The starting design was an antibody Fv, placed against a DUF6876 domain-containing protein from Cyanobacteriota.

Target: MELTQVDIDQCTRTQKTYVHRLGIAETYAHRVGITEIHYTEGVHLVATKGKAFWLLAAILSYQNSPVIKQTELKDFQLWELNVSENKTAVLTCRIDDDLPPLISQKIAITDFPLPYLRLIYFSDVLRLFSECK

Starting design: VH: EVQLQESGPSLVKPSQTLSLTCSVTGDSSTIPLRSWIRKFPGNKLEYMGYIFDSDFTNYHPSLKSRISITRDTSKNQHYLQLSSVTTEDTATYYCANLRRGYWGEGTLVTVSA VL: DIVLTQSPATLSVTPGDSVSLSCRASQSVESSLHWYQQKSHESPRLLIKYATTSMSGIPSRFSGSGSGTDFTLSINSVETEDFGMYFCQQSDSRPETFGGGTKLEIK

This is the structural model for those sequences.
């Protein structure tokens, strides 16, 4: 079954976490930097059922960038994926709802099944926004 | 305008539990992080801990065995409990949303026999 | 975890003087160092976040510099409303910690 908004809304917090890691070449280039991202069971559902491991990879790819390391994004990241009806998308990262994004990446085509997804990266764990209630 | 207000007893006896409430108004933030900080006599500040959501807390290691931070989202409140207090816990207690730079007015709690 | 050492403990100045307050971290906090002002009987006020970024409404005479382990808050031409306590705080590593403070007082 394809990922639905109901699936996301029904996610509850658990203590189980999952990990996504950089490949060997990227790990070597970032010897003292961030090489993996830990995430919740809810994010895992999105990654598997929504075919969105590419999203985890994209988020991880920014973690050693100056825009994250030299700003408040080092401590707290609000990620949003907005998918247009024509299957283009924009991935953004901002410090908070009322601030402009510090990262904005156009995605030429995606089959992500929902128009919108919101994630929080805090304290080394990536979470669905819906889990943070 | 965002307002945070601490409430609770101003005098607590040694060995009892210190209990404080933080009430928040005017904060429409969708980010659920809330903190407690205390200031000792002599102007020393200590970050006691935070609650991110109902099941994710982080506490200063020196307090871990006797601190509890909880929340009630429906009341827009969060709570501090510090058990087994001594006179060394006498301080002004602040609740805060440190990410947004919002602090409560602070409440002095004296631990005395 | 990370100890923040502020110096001097007390700084006595005349309005119009320019001053620098030091904060040294026991290990690198990169740029995750913040400066607060606290006047008597008031809550702390965030002045500078992430070493150099001034908060909205903070007078331009306040500026922050540094990275890693050594940080400075500068006040160019101290005004009478500037007297009080100044604290640094780090958010790089848990637990978050504060420095011991510098008291800025009138000579």
């Amino acid at each position: 079954m394809e990922l639905t908004q109901v699936d996301i809304d029904q996610c509850t917090r658990t203590q189980k976490t999952y990990v996504h890691r950089l490949g060997i070449a990227e790990t070597y280039a970032h010897r003292v930097g961030i090489t993996e991202i830990h995430y919740t069971e809810g994010v895992h559902l999105v990654a598997t059922k929504g075919k969105a491991f590419w999203l985890l990879a994209a988020i991880l790819s920014y973690q050693n960038s100056p825009v994250i390391k030299q700003t408040e994004l080092k401590d707290f990241q609000l990620w949003e994926l907005n998918v247009s009806e024509n299957k283009t998308a924009v991935l953004t990262c901002r410090i908070d709802d009322d601030l402009p994004p510090l990262i904005s990446q156009k995605i030429a085509i995606t089959d992500f099944p929902l128009p919108y997804l919101r994630l929080i990266y805090f304290s080394d764990v990536l979470r669905l926004f819906s889990e943070c209630k | 305008e965002v307002q945070l207000q601490e409430s609770g007893p101003s005098l607590v006896k040694p060995s009892q539990t210190l209990s404080l409430t933080c009430s928040v108004t005017g904060d429409s933030s969708t980010i659920p992080l809330r903190s407690w900080i205390r200031k000792f006599p002599g102007n020393k500040l200590e970050y006691m801990g935070y609650i991110f959501d109902s099941d994710f807390t982080n506490y200063h290691p020196s307090l871990k065995s006797r601190i509890s931070i909880t929340r009630d989202t429906s009341k827009n409140q969060h709570y501090l409990q510090l058990s087994s207090v001594t006179t060394e816990d006498t301080a002004t207690y602040y609740c805060a949303n440190l990410r947004r730079g919002y602090w409560g007015e602070g409440t002095l709690v004296t631990v005395s026999a | 975890d990370i100890v923040l050492t502020q110096s001097p403990a007390t700084l006595s100045v005349t309005p119009g003087d320019s001053v620098s307050l030091s904060c040294r971290a026991s290990q690198s906090v990169e740029s995750s160092l913040h400066w607060y002002q606290q006047k008597s009987h008031e809550s702390p006020r965030l002045l500078i976040k992430y070493a150099t970024t001034s908060m909205s409404g903070i007078p331009s005479r306040f500026s922050g510099s540094g990275s890693g382990t050594d940080f400075t808050l500068s006040i160019n031409s101290v005004e009478t409303e500037d007297f009080g306590m100044y604290f640094c705080q780090q958010s790089d590593s848990r637990p978050e910690t504060f420095g011991g403070g510098t008291k800025l007082e009138i000579k």

Every structure here was predicted, and each effect came from comparing modelled interfaces rather than from measurement. Binder residues carry H: or L: for the heavy or light chain, numbered sequentially along each chain; target residues have no prefix.

The heavy chain covered a hydrophobic patch, with H:I31 on F76, H:L33, H:Y50 and H:F56 on F122, and H:F52 spanning F76, I120 and F122. In CDR-H3, H:R99 and H:R100 paired with an acidic loop running from D96 to D98, while H:D53 and H:D55 paired with R13. The light chain met the stretch from T71 to D75. This design was the first baseline, the best so far, on which each mutant was built and against which it was judged.

## Mutant 1: H:L33T and L:S91R

This pair was strongly disfavored by the calculation. H:L33 in CDR-H1 had rested on F122, and L:S91 in CDR-L3 had hydrogen-bonded to D75. Threonine offers less hydrophobic surface, and arginine may have been too bulky despite its complementary charge. The model could not place the mutant reliably, so both explanations remained conjecture.

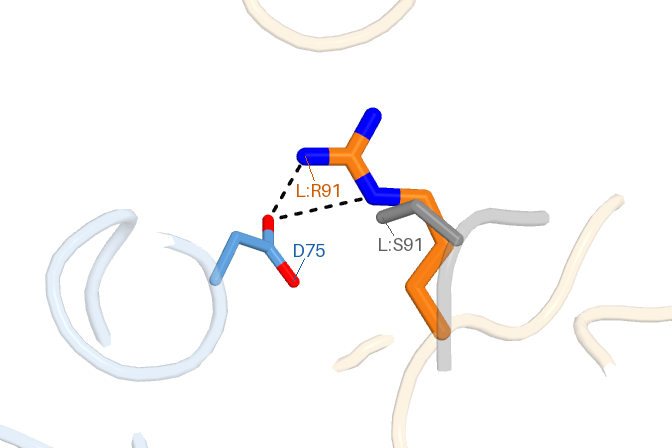
L:S91R is shown near D75, with the old side chain gray, the new one orange and target residues blue. Throughout, dashed lines are the polar contacts of just the one model drawn; a bond that most other predictions lack is treated as absent in the text.

## Mutant 2: H:S54E and L:S31Y

The mutant was more likely to bind, by the model, and became the baseline. In CDR-L1, serine had only grazed Q70, whereas L:Y31 packed against it. Position H:54 in CDR-H2 stayed at the fringe of K133 with either side chain, although H:R71 gained a hydrogen bond to that residue's backbone. The tyrosine's broader surface was a plausible source of the gain, but neither mutation was tested alone.

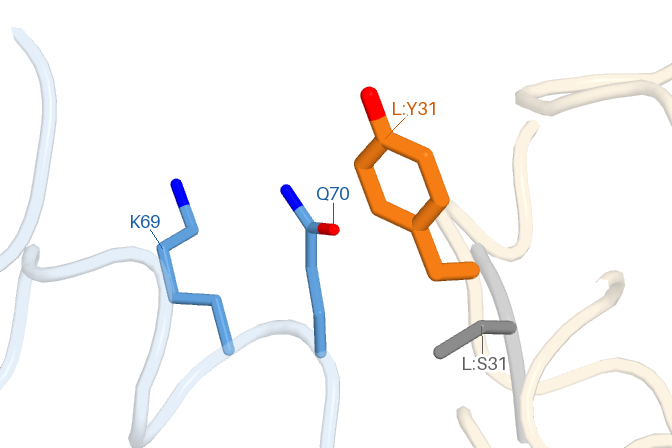
L:S31Y is shown with K69 and Q70.

## Mutant 3: H:S29N and L:S91R

These mutations were computed to be highly unfavorable. H:S29 in CDR-H1 had hydrogen-bonded to D96; the asparagine instead bonded to R118 through its backbone. L:R91 found no stable partner, although the serine had lain near D75. The binder shifted, losing the bond from H:T30 to D97 and the packing of L:Y31 on Q70. L:S91R had now appeared in both disfavored mutants, which made it suspect without isolating it.

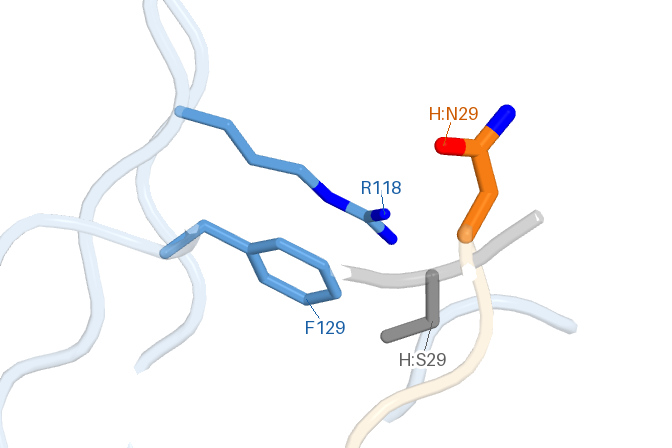
H:S29N is shown with R118 and F129, with the old binder superimposed on the new pose.

## Mutant 4: H:D53G and H:F56W

The calculation was essentially indifferent to these CDR-H2 mutations, so the baseline stayed. Glycine gave up the salt bridge from H:D53 to R13, but neighboring H:E54 formed one instead. Tryptophan packed on R13 and R127, where phenylalanine had covered F122, S123 and R127. The loop apparently had carboxylates to spare and room for a larger ring.

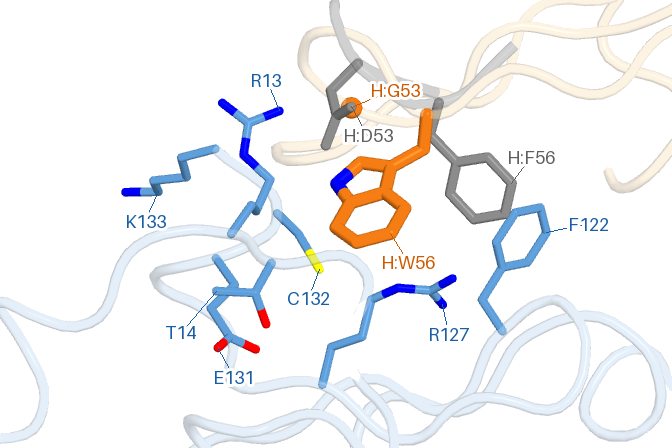
H:F56W and H:D53G are shown with R13, F122, R127 and nearby target residues.

## Mutant 5: H:F52M and L:Y50E

By the model, this mutant was much less likely to bind. H:F52 had sat among F76, I120, F122 and C132. L:Y50 in CDR-L2 had lain along Q70, T71 and E72 while hydrogen-bonding to D75. Methionine lacks the rigid aromatic face, and glutamate would bring negative charge close to E72 and D75. Either could have hurt, but no dependable pose emerged to distinguish them.

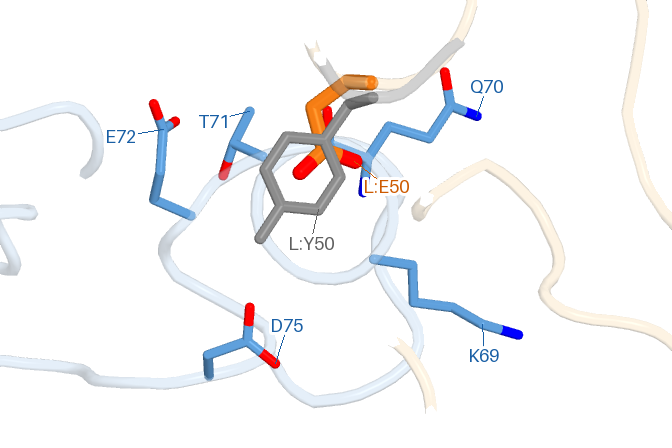
L:Y50E is shown with Q70, T71, E72 and D75, with the mutant superimposed on the earlier design's pose.

## Mutant 6: H:S28T and H:D53G

The calculation favored this combination, and both mutations were carried forward. In CDR-H1, threonine kept the serine's hydrogen bond to D98 and also packed against that residue. H:G53 again gave up a salt bridge to R13, and H:R71 lost its bond to K133. Since H:D53G had also appeared in a neutral mutant, the threonine's extra methyl group may have helped, though the differing partner mutations prevented a clean comparison.

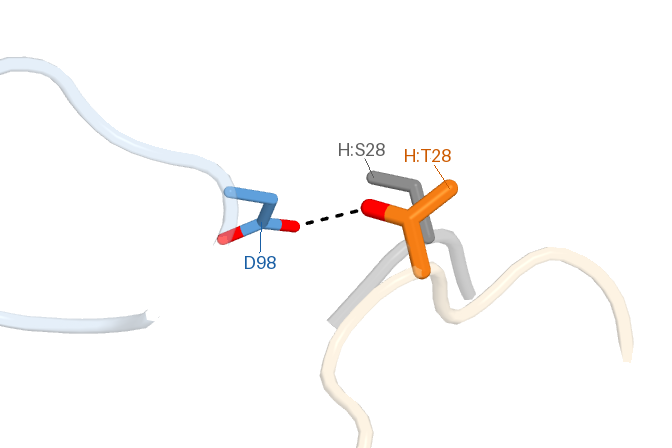
H:S28T is shown beside D98.

## Mutant 7: H:L33I and H:Y50D

This mutant was computed to be favorable and replaced the baseline. Both original residues had packed on F122. H:I33 met F76 instead, and H:D50 in CDR-H2 made no lasting contact. Elsewhere, H:I31 gained packing on D97, H:R99 gained packing on E72, and L:E30 formed a salt bridge with K74. Removing the bulky tyrosine may have let neighboring loops settle more closely, but the contacts at the mutated positions did not themselves explain the gain.

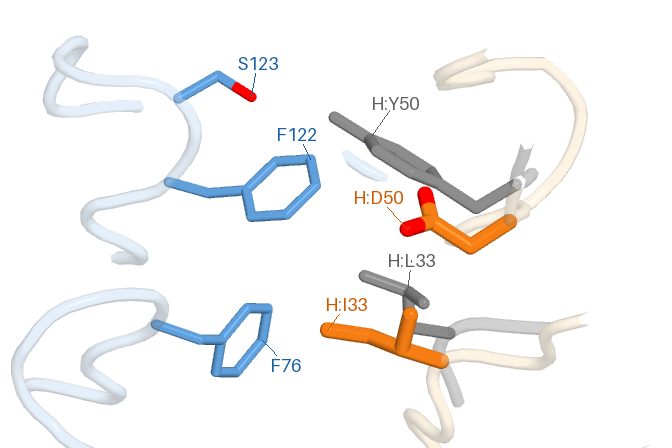
H:L33I and H:Y50D are shown with F76, F122 and S123.

## Mutant 8: H:R100Y and L:S91E

The pair proved highly unfavorable in the calculation. H:R100 had formed salt bridges with D96 and D98 and leaned on L99; the uncharged tyrosine packed on E72 instead. L:E91 only brushed K74, where serine had brushed D75. The pose moved and H:T28 lost D98, suggesting that the arginine had helped anchor the acidic loop. A new carboxylate near D75 may have added to the cost.

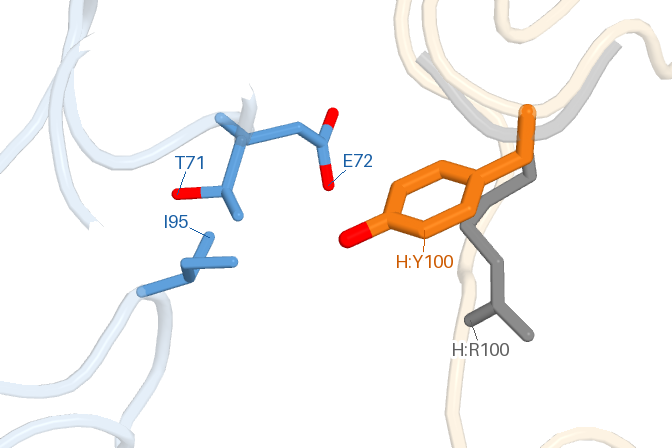
H:R100Y is shown with T71, E72 and I95, with the old binder superimposed on the new pose.

## Mutant 9: H:T28S and H:R99G

Binding became far less likely, by the model. The restored H:S28 kept both the hydrogen bond and the packing on D98, so packing there did not require a methyl group. H:R99 had hydrogen-bonded to the backbones of E72, F76 and I95 and packed on E72 and F76, whereas glycine scarcely reached E72. Losing this long hydrogen-bond donor, which linked separate target segments, was the likelier cause.

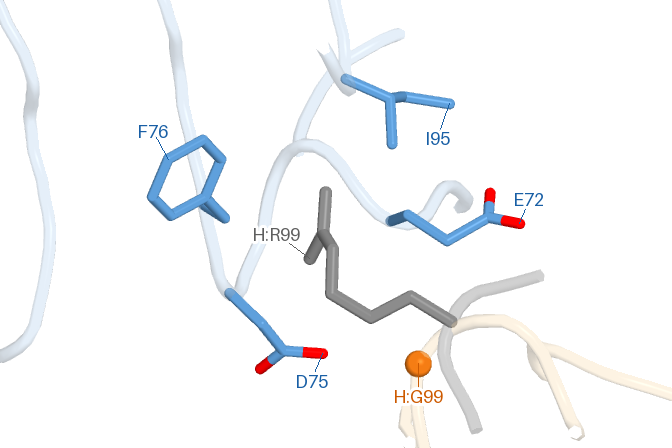
H:R99G is shown with E72, D75, F76 and I95.

## Mutant 10: H:I31Y and H:R100M

The calculation strongly disfavored these mutations. H:I31 in CDR-H1 had packed on F76, D97 and F129; tyrosine kept F76 and F129, added I120 and hydrogen-bonded to R118. Methionine, long but uncharged, held none of H:R100's contacts, and H:T28 again lost D98. The tyrosine's new contacts apparently could not offset the weakened hold on the acidic loop, and its bulk may have contributed.

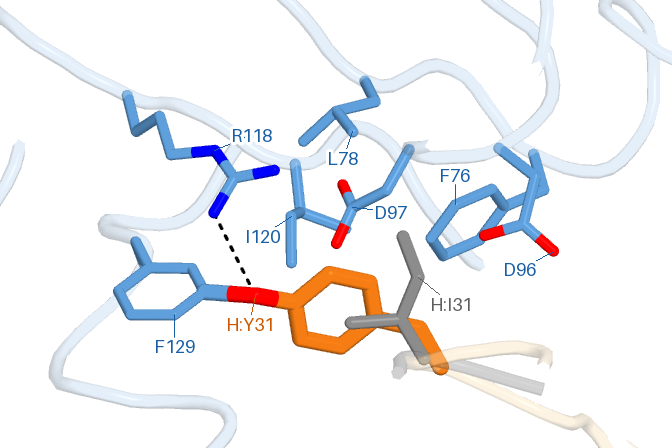
H:I31Y is shown with F76, D97, R118, I120 and F129.

## Mutant 11: H:D55E and L:E30D

The result was computed to be about neutral, and neither mutation was kept. In CDR-H2, the longer H:E55 preserved the salt bridge to R13. In CDR-L1, the shorter L:D30 lost the bridges to K69 and K74, while H:I31 gained packing on D96. Those lysine pairings thus seemed dispensable, perhaps because water competes well for exposed charges.

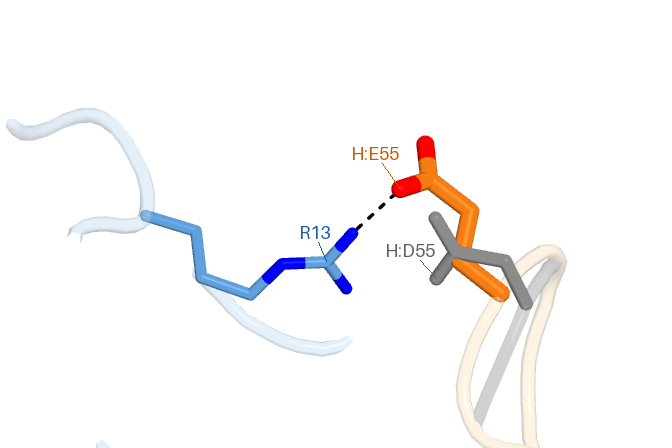
H:D55E is shown beside R13.

## Mutant 12: H:I31A and L:Y31R

This mutant was heavily disfavored by the calculation. Alanine only skimmed the hydrophobic patch where isoleucine had packed, while L:R31 still lay on Q70 as tyrosine had. H:S29 lost its backbone bond to D98, and H:R99 lost its bond to E72. An underfilled patch was the simplest inference, though placing arginine near K69 may also have been costly.

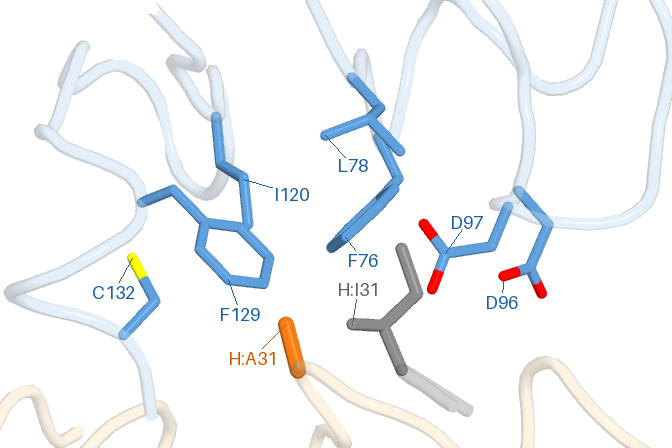
H:I31A is shown with F76, D97, I120 and F129.

## Mutant 13: H:F56S and L:Y31I

The model rated this mutant much less likely to bind. H:F56 had covered R13, F122, R127 and C132, but serine made only a glancing contact with R127. L:I31 kept Q70 and added T71. The binder shifted and H:T28 left D98. Given that tryptophan had been tolerated at H:56, losing the ring probably mattered, although L:Y31I could not be cleared.

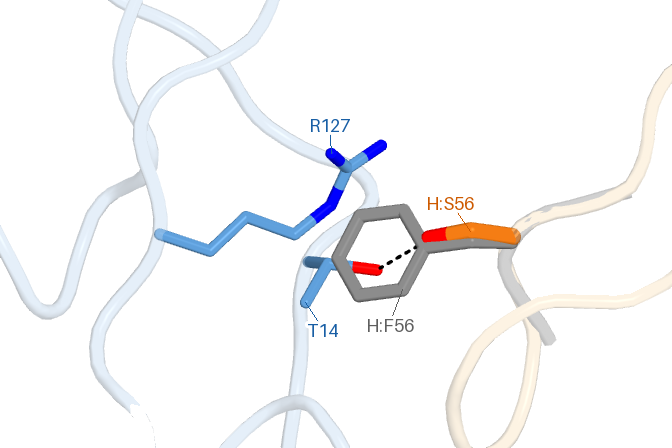
H:F56S is shown with T14 and R127, with the old binder superimposed on the new pose.

## Mutant 14: H:I31Y and L:E30P

Together these were computed to be very unfavorable. H:Y31 kept F129 but left F76 and D97, packing on K133 and hydrogen-bonding to its backbone. L:P30 lost the salt bridges to K69 and K74. Their loss had been tolerated in mutant 11, so suspicion fell on a poorly fitting tyrosine or on proline constraining CDR-L1.

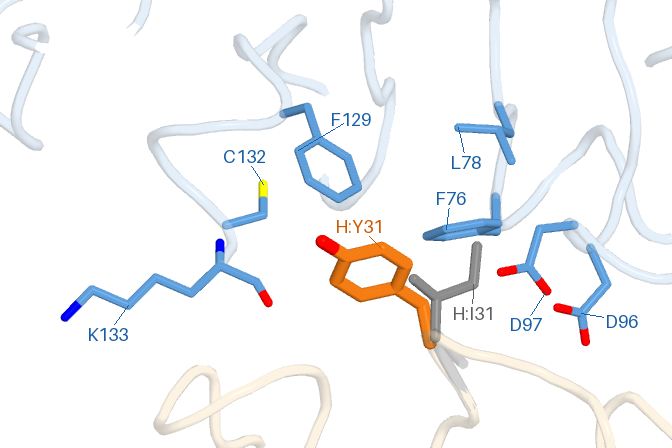
H:I31Y is shown with F76, D97, F129 and K133.

## The resulting design

Mutant 7 was the best overall, carrying H:S28T, H:L33I, H:Y50D, H:D53G, H:S54E and L:S31Y. It was far more likely to bind than the starting design, by the model, and its interface was predicted with confidence.

Final design: VH: EVQLQESGPSLVKPSQTLSLTCSVTGDTSTIPIRSWIRKFPGNKLEYMGDIFGEDFTNYHPSLKSRISITRDTSKNQHYLQLSSVTTEDTATYYCANLRRGYWGEGTLVTVSA VL: DIVLTQSPATLSVTPGDSVSLSCRASQSVEYSLHWYQQKSHESPRLLIKYATTSMSGIPSRFSGSGSGTDFTLSINSVETEDFGMYFCQQSDSRPETFGGGTKLEIK

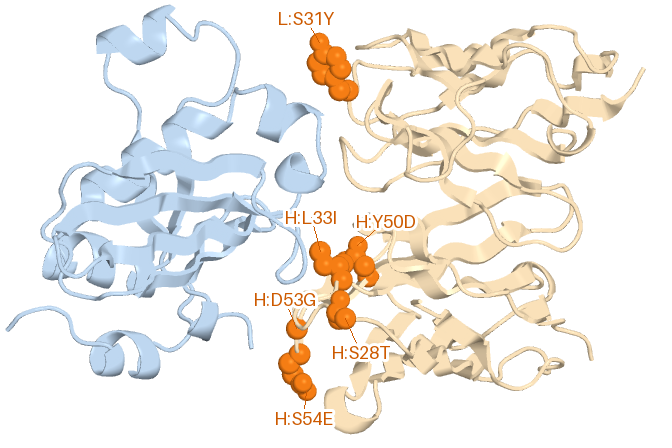
The whole final complex is shown with the target pale blue, the binder pale orange and side chains differing from the start as orange spheres.

## What the target wanted

Because mutations came in pairs, preferences at single positions remained inferences. Over the patch formed by F76, I120, F122 and F129, the predictions favored isoleucine at H:31 and H:33, phenylalanine at H:52 and an aromatic ring at H:56. At the acidic loop, they favored small hydroxyl side chains from H:28 to H:30 and arginine at H:100, with H:R99 bonding to the target backbone nearby. Tyrosines at L:31 and L:50 suited the stretch from Q70 to D75.

An acidic residue at H:55 paired with R13, but the salt bridges from H:53 and L:30 appeared expendable, as did the ring at H:50. The predictions argued against removing either CDR-H3 arginine, putting alanine or tyrosine at H:31, trading away the rings at H:52, H:56 or L:50, and replacing L:S91 with a long charged side chain.